# Nanobody mutations against a glutathione S-transferase domain

The target is the N-terminal domain of a glutathione S-transferase from Gammaproteobacteria.

Target sequence: MADLNALSLYHKEHCPFCHKVRAVMTELKLDIPLVDMNANAEEWQRLQSEGGKGMVPCLRIDQGGETQWMYESDDIIEYLRDNFA

Starting nanobody, numbered sequentially along the chain: QVQLVESGGGLVQAGGSLRLSCAASGSTFRIELMGWYRQAPGKQRDFLAVIAYGGSTYYADSVKGRFTISRDNAKNTAYLQMNSLKVEDTAVYYCAAGIDRYYDLDYWGQGTQVTVSS

The two are predicted to dock like this:
């Protein structure tokens, strides 16, 4: 079972595909922390180095001491709907 | 440097229509994304619609069904057809563009005023 507390969304406010993910989070009433790449240079660097791509949106999933980085807005949306709808 | 020039704004009565245009120039790369935003006085800039080079679109729920985004790739121009306008659609409308669909929209126009009167 996916754990909502394991999630955070790396995003930019005016990114259209970030908006698409946030709209689904609102629809599903999910309170997932937002990590703003324009406000957090350290986390922007982490996304690039640990995630492998400096691209948003990206869903960070921390589970069992491991971090998964899920890119692509439609994949993230499918994950959220499959696990929390 | 990519420059974006909006046109087509103005005063229109509620229930009416306007078509906004956004001409992009100065790009040495294909413009992958073109989008429209708006900002009313004292409010945050709101996303409205985006269109990819290949024609796929995404709309904010607030304007879905009333606004249509399109583009002419030969002219590097995006359009926003706005129908059934309401007083609350009054805002400065901004065009934005990006070269890569995975990054934020990096280029912004100066905006065009749309005023909807009752």
């Amino acid at each position: 079972m996916a754990d909502l507390n394991a999630l955070s969304l790396y995003h930019k406010e005016h990114c259209p595909f970030c908006h698409k993910v946030r709209a689904v989070m609102t629809e599903l009433k999910l309170d997932i922390p937002l990590v703003d790449m324009n406000a957090n240079a350290e986390e922007w660097q982490r996304l690039q180095s640990e995630g492998g791509k400096g691209m948003v949106p990206c869903l960070r999933i921390d589970q069992g001491g491991e971090t998964q980085w899920m890119y692509e807005s439609d994949d993230i949306i499918e994950y959220l709907r499959d696990n929390f709808a | 440097q990519v420059q974006l020039v909006e046109s087509g704004g103005g005063l229109v009565q509620a229930g009416g229509s306007l078509r906004l245009s956004c001409a992009a120039s100065g790009s040495t790369f294909r413009i992958e994304l073109m989008g429209w935003y708006r900002q009313a006085p004292g409010k945050q800039r709101d996303f409205l619609a985006v269109i990819a080079y290949g024609g796929s679109t995404y709309y904010a729920d607030s304007v879905k069904g009333r606004f249509t985004i399109s583009r002419d790739n030969a002219k590097n121009t995006a359009y926003l057809q706005m129908n059934s306008l309401k007083v609350e659609d009054t805002a400065v409308y901004y065009c934005a563009a990006g070269i890569d669909r995975y990054y934020d929209l990096d280029y912004w126009g100066q905006g065009t005023q749309v005023t909807v009167s009752s």

All structures and outcomes described here come from computational prediction, and none from experiment.

## L33A

Mutating L33, in the nanobody's CDR1, to alanine is predicted to be severely damaging. The leucine rests against the ring of target F17, and with alanine there the nanobody can no longer be placed reliably. A methyl group is probably too short to keep that hydrophobic contact.

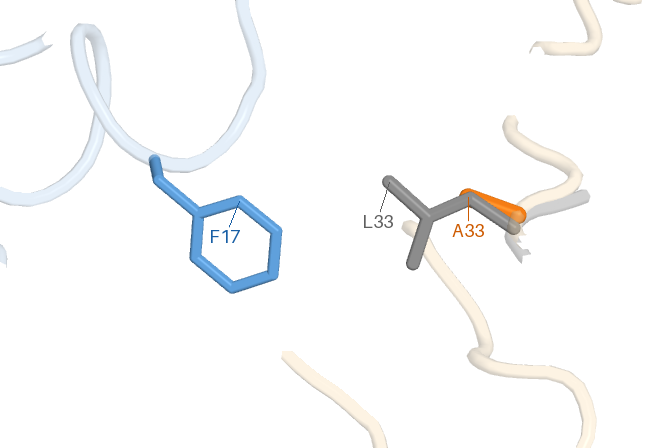
L33A beside target F17, with the old side chain in gray, the new one in orange and the target in blue. The close-ups each come from a single predicted structure, whose polar contacts are dashed; some don't hold up in repeat predictions, and the text doesn't count them.

## Y58R

Predicted affinity falls sharply with Y58R in CDR2. The tyrosine hydrogen-bonds to target H19 and lies against both H19 and K20, on a helix. The arginine design has no dependable docked structure, but losing the ring and bringing a positive charge toward that lysine are both plausible costs.

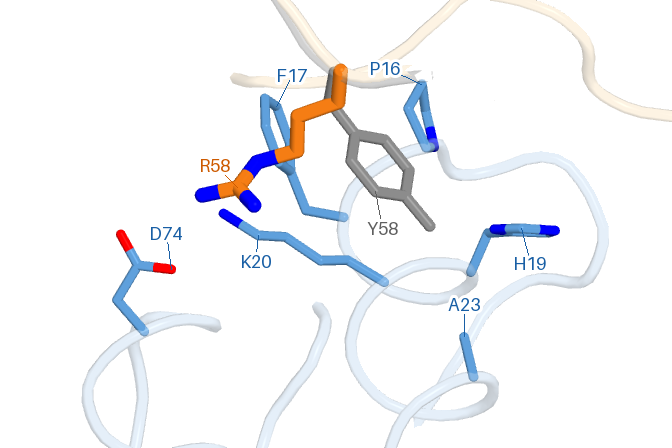
Y58R, laid onto the parent's pose, with target P16, F17, H19, K20, A23 and D74.

## Y58F/Y102D

This pair scores far below the parent sequence. Phenylalanine lacks the hydroxyl that Y58 can offer target H19. In CDR3, aspartate replaces a ring that touches target M55 and E72, and could repel the glutamate. The binding mode becomes uncertain, and either mutation could be responsible.

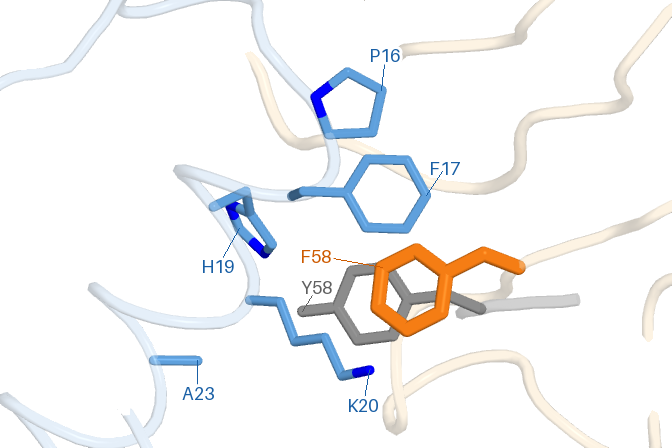
The Y58F site with target P16, F17, H19, K20 and A23.

## L33I/Y58F

Combining L33I with Y58F is predicted to bind much worse. Isoleucine keeps the size of the leucine beside target F17 but branches nearer the backbone, while position 58 again loses its hydroxyl. Both mutations look conservative, yet no convincing complex emerges, and their effects cannot be separated.

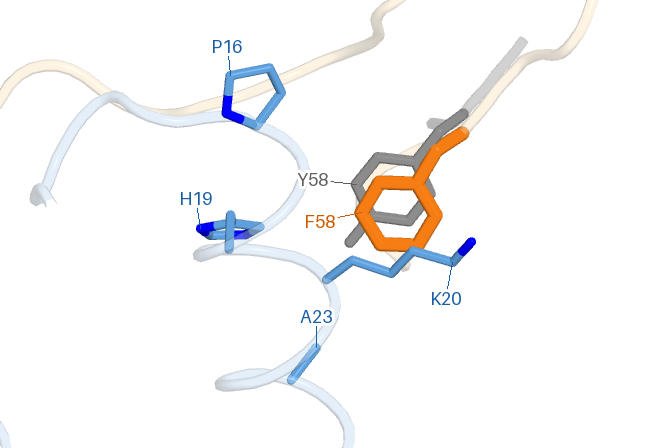
The Y58F site with target P16, H19, K20 and A23.

## V50I/Y58F

Predicted binding is also far weaker for V50I/Y58F. V50, in CDR2, sits against target P16, where an extra carbon might crowd the fit. The docking is again unresolved. Y58F is common to all three double mutants, which casts suspicion on it without isolating its effect.

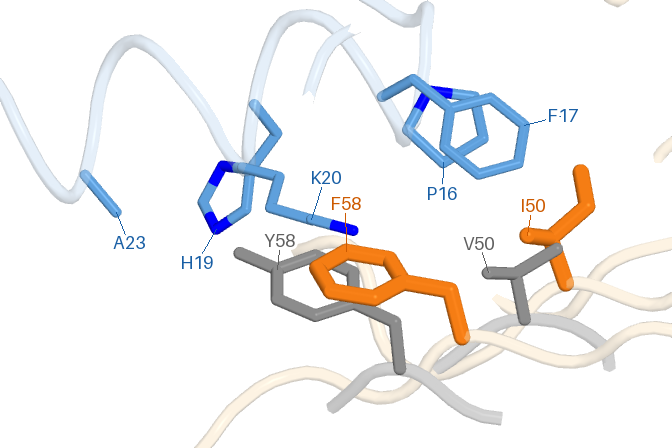
Y58F and V50I with target P16, F17, H19, K20 and A23.

## L33R

Arginine at position 33 is predicted to be highly damaging. It puts a long, charged side chain where leucine meets target F17, and leaves the nanobody's position in doubt. Taken with L33A, this suggests the site needs moderate, nonpolar bulk.

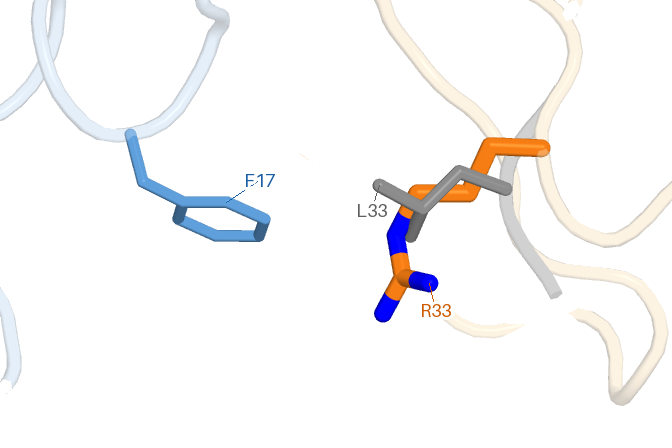
L33R beside target F17.

## I99Y

With I99Y in CDR3, predicted affinity rises substantially, and this design becomes the parent sequence. Neither isoleucine nor tyrosine touches the target consistently, so the changes lie further along the loop. Nanobody R101 now meets target F17, Y102 forms a backbone-to-backbone hydrogen bond with target V56, and Y103 gains target W44 while giving up M55. The tyrosine may act indirectly, supporting a loop shape that fits the target better.

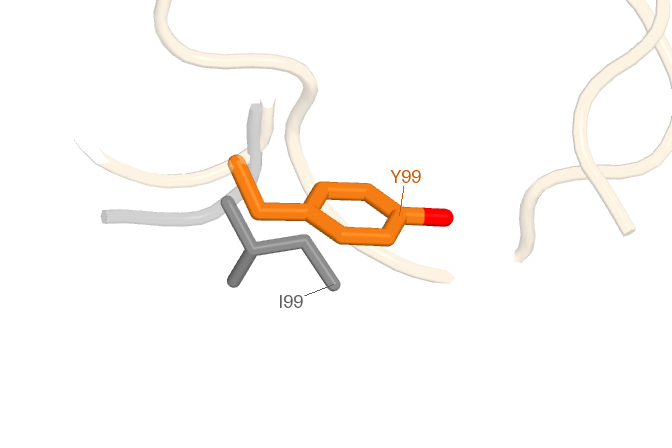
I99Y, with no target residue close enough to be drawn.

## V50I

On its own, V50I scores far below the new parent sequence. Isoleucine still touches target P16, but contacts disappear elsewhere: framework Y37 no longer lies against target H14, R101 leaves target F17, and L105 loses a backbone hydrogen bond to H14. One extra carbon in a snug site seems enough to nudge the whole interface out of register.

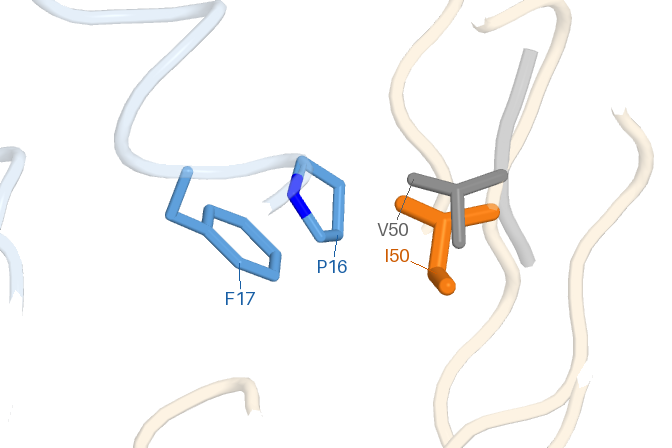
V50I with target P16 and F17.

## L105P

Proline at CDR3 position 105 is predicted to be advantageous, and it joins I99Y in the parent sequence. The leucine touches target P16 and shares a backbone hydrogen bond with target H14. Proline gives up both and rests against H14 instead. That exchange does not by itself explain the gain, though proline's restricted backbone may help hold the loop in its bound shape.

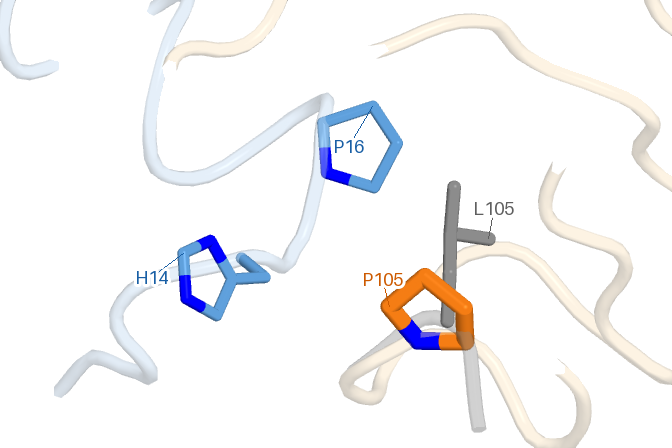
L105P with target H14 and P16.

## R101E/D104E

These two CDR3 mutations together are predicted to bind far worse. Glutamate at 101 keeps the contact with target F17 but brings a negative charge close to target E72. D104 touches target K12 and H14 and hydrogen-bonds to N38 and the backbones of H14 and C15; glutamate there still touches C15 but loses the bond to it. Nanobody Y58 also loses a hydrogen bond to the backbone of target K20. Repulsion and the broken bonds could each contribute.

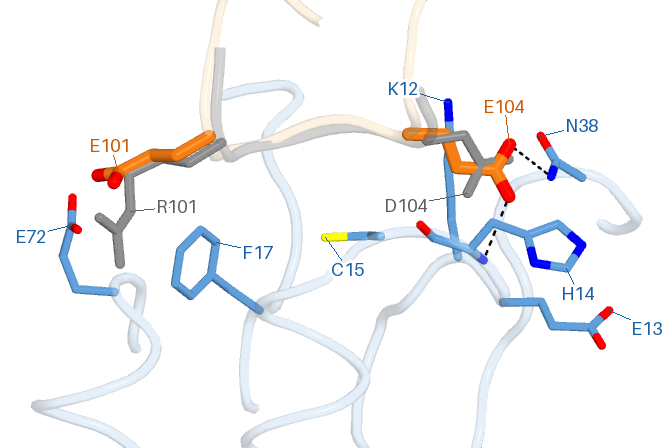
D104E and R101E with target K12, E13, H14, C15, F17, N38 and E72.

## D104E

Predicted affinity falls steeply with D104E alone, so R101E is not needed for a large loss. The charge is unchanged, and the contacts with target K12, H14 and N38 survive, but the hydrogen bond to the C15 backbone is gone. Aspartate appears to be just the length to engage two neighboring backbone groups at once.

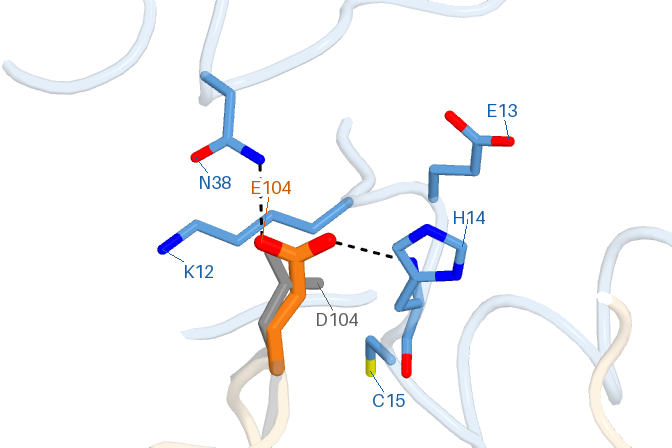
D104E with target K12, E13, H14, C15 and N38.

## D104H

Histidine at the same position also scores far below the parent sequence. It hydrogen-bonds to target K12 and touches C15, but forfeits the aspartate's bonds to H14, C15 and N38. Although nanobody Y103 gains contact with target G54, R101 parts from F17, and Y58 and Y102 lose their bonds to the backbones of target K20 and V56. The small carboxylate therefore seems to anchor more than its immediate surroundings.

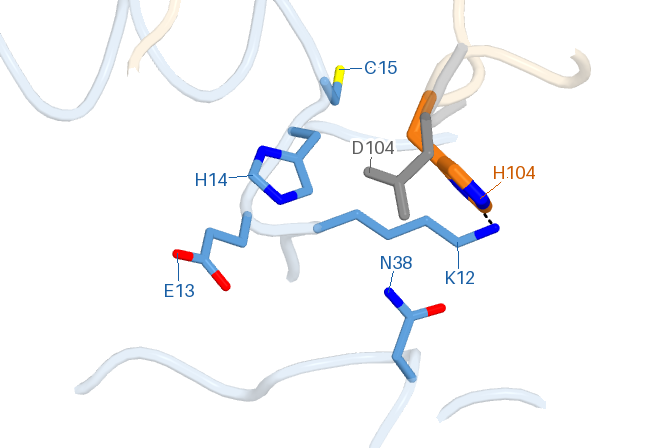
D104H with target K12, E13, H14, C15 and N38.

## Y58R with I99Y/L105P in place

In this background, too, Y58R makes predicted binding much weaker. Here the tyrosine hydrogen-bonds to target H19 and the K20 backbone while lying along K20. With arginine, the complex again cannot be modelled with confidence, so the CDR3 mutations do not appear to compensate.

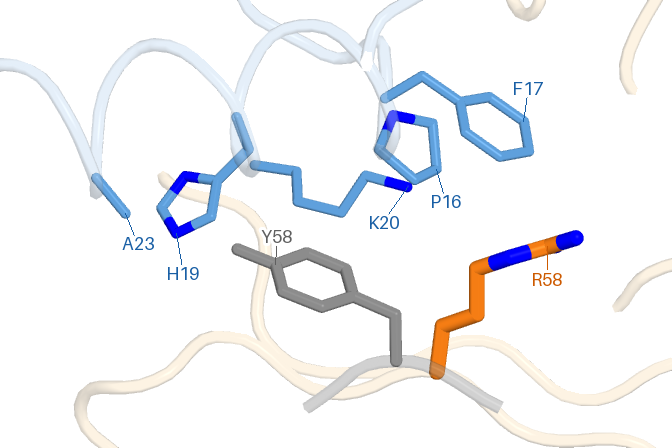
Y58R with target P16, F17, H19, K20 and A23.

## A52L/Y103L

The design carrying A52L and Y103L is predicted to bind better, and both are kept in the parent sequence. In CDR2, A52 makes no lasting contact, whereas leucine reaches target F17. In CDR3, leucine at 103 keeps the tyrosine's contact with target W44 and adds K12, at the cost of a hydrogen bond to the G54 backbone. Nanobody L33 and Y58 also settle against target P16. More nonpolar contact is a reasonable explanation, but neither mutation can be credited alone.

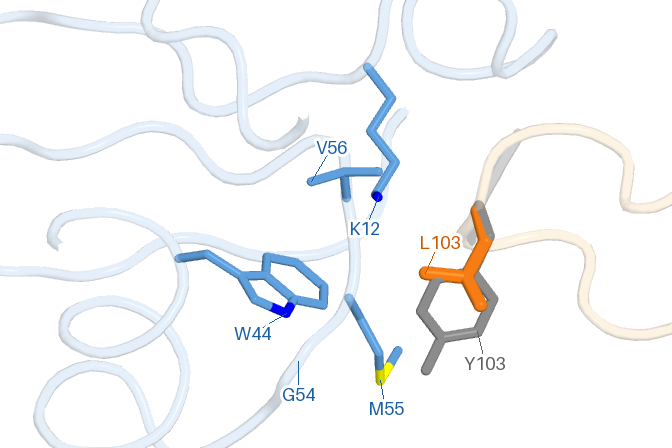
The Y103L site with target K12, W44, G54, M55 and V56.

## V50Q

Glutamine at position 50 is predicted to be very damaging. It replaces the valine against target P16 with a longer, polar side chain, and no reliable binding mode remains. As with isoleucine, lack of room is a likely cause, perhaps compounded by burying an amide against proline.

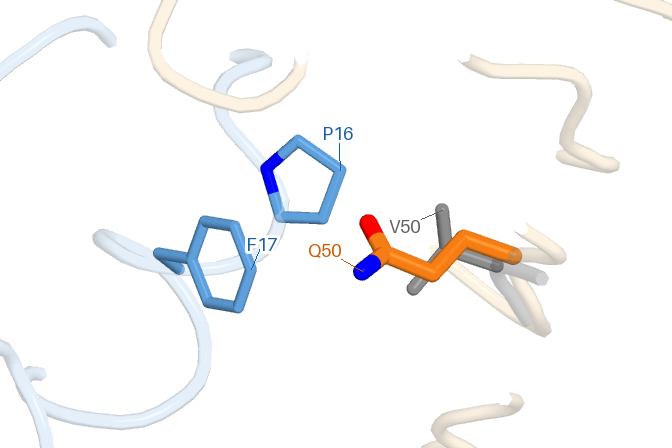
V50Q with target P16 and F17.

## L52I

L52I is predicted to be tolerated, scoring about level with the parent sequence, which keeps its leucine. Both isomers touch target F17, suggesting that this site accepts nonpolar bulk with either branching pattern.

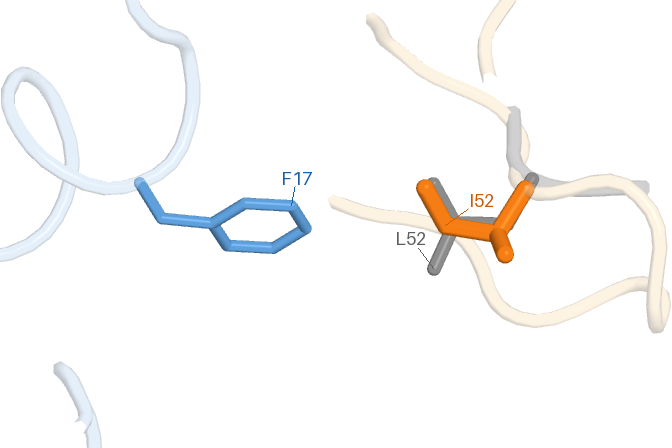
L52I beside target F17.

## Y58D

Aspartate at position 58 scores below the parent sequence and is not retained. It stays in contact with target K20 and forms a salt bridge with it, but loses the tyrosine's contacts with P16 and H19 and both hydrogen bonds. The penalty is milder than arginine's in earlier backgrounds, as might be expected beside a lysine. Even so, one ion pair apparently cannot replace everything the tyrosine does.

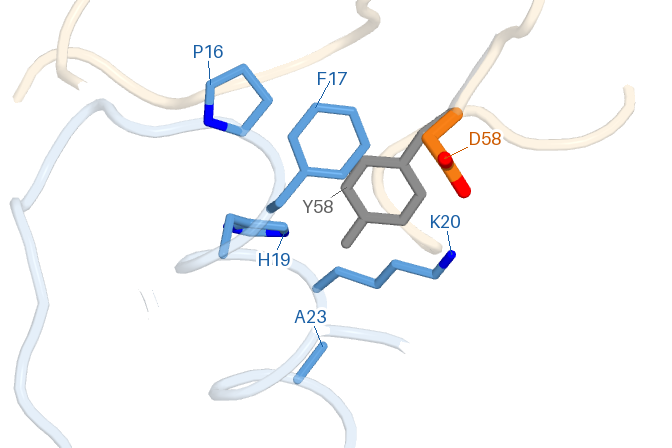
Y58D with target P16, F17, H19, K20 and A23.

## The resulting nanobody

The best design carries A52L/I99Y/Y103L/L105P. It is predicted to bind far better than the starting nanobody, and its interface is modelled with confidence.

Final sequence: QVQLVESGGGLVQAGGSLRLSCAASGSTFRIELMGWYRQAPGKQRDFLAVILYGGSTYYADSVKGRFTISRDNAKNTAYLQMNSLKVEDTAVYYCAAGYDRYLDPDYWGQGTQVTVSS

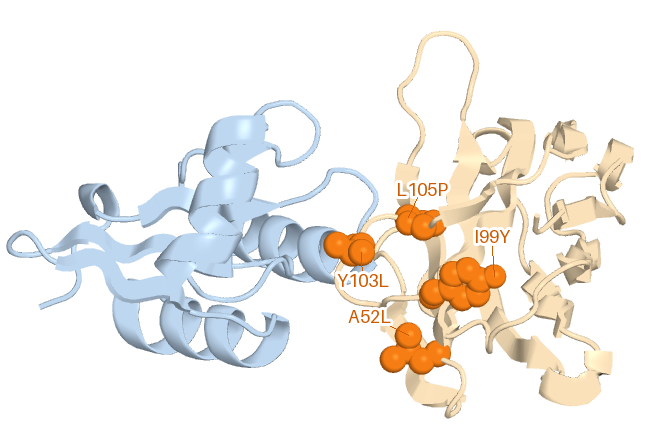
The final complex, with the target in pale blue, the nanobody in pale orange and the side chains that differ from the start as orange spheres.

## What this target wants from a binder

The predictions favor a close, nonpolar fit around target P16 and F17. On the nanobody, that means leucine at 33, valine at 50, and leucine or isoleucine at 52. Alanine or arginine at 33 and anything as large as isoleucine or glutamine at 50 are best avoided.

Two polar anchors flank this patch. Nanobody Y58 combines ring contacts with hydrogen bonds at target H19 and K20, and neither charge tried there matches it. Phenylalanine is suspect too, though it appears only in double mutants. Nanobody D104 bonds to target N38 and the H14 and C15 backbones, where the predictions favor short aspartate over glutamate or histidine.

In the rest of CDR3, the favored design has R101 against target F17, Y102 along M55, V56 and E72, and L103 against K12 and W44. Acidic residues at 101 or 102 warrant caution near target E72, although neither is tested alone. Framework Y37, R45 and W108 gather around target H14 and F47 covers P16 and H19, but these positions remain unvaried. Finally, the predictions favor tyrosine at 99 and proline at 105, probably for shaping CDR3, so positions with little or no target contact deserve attention too.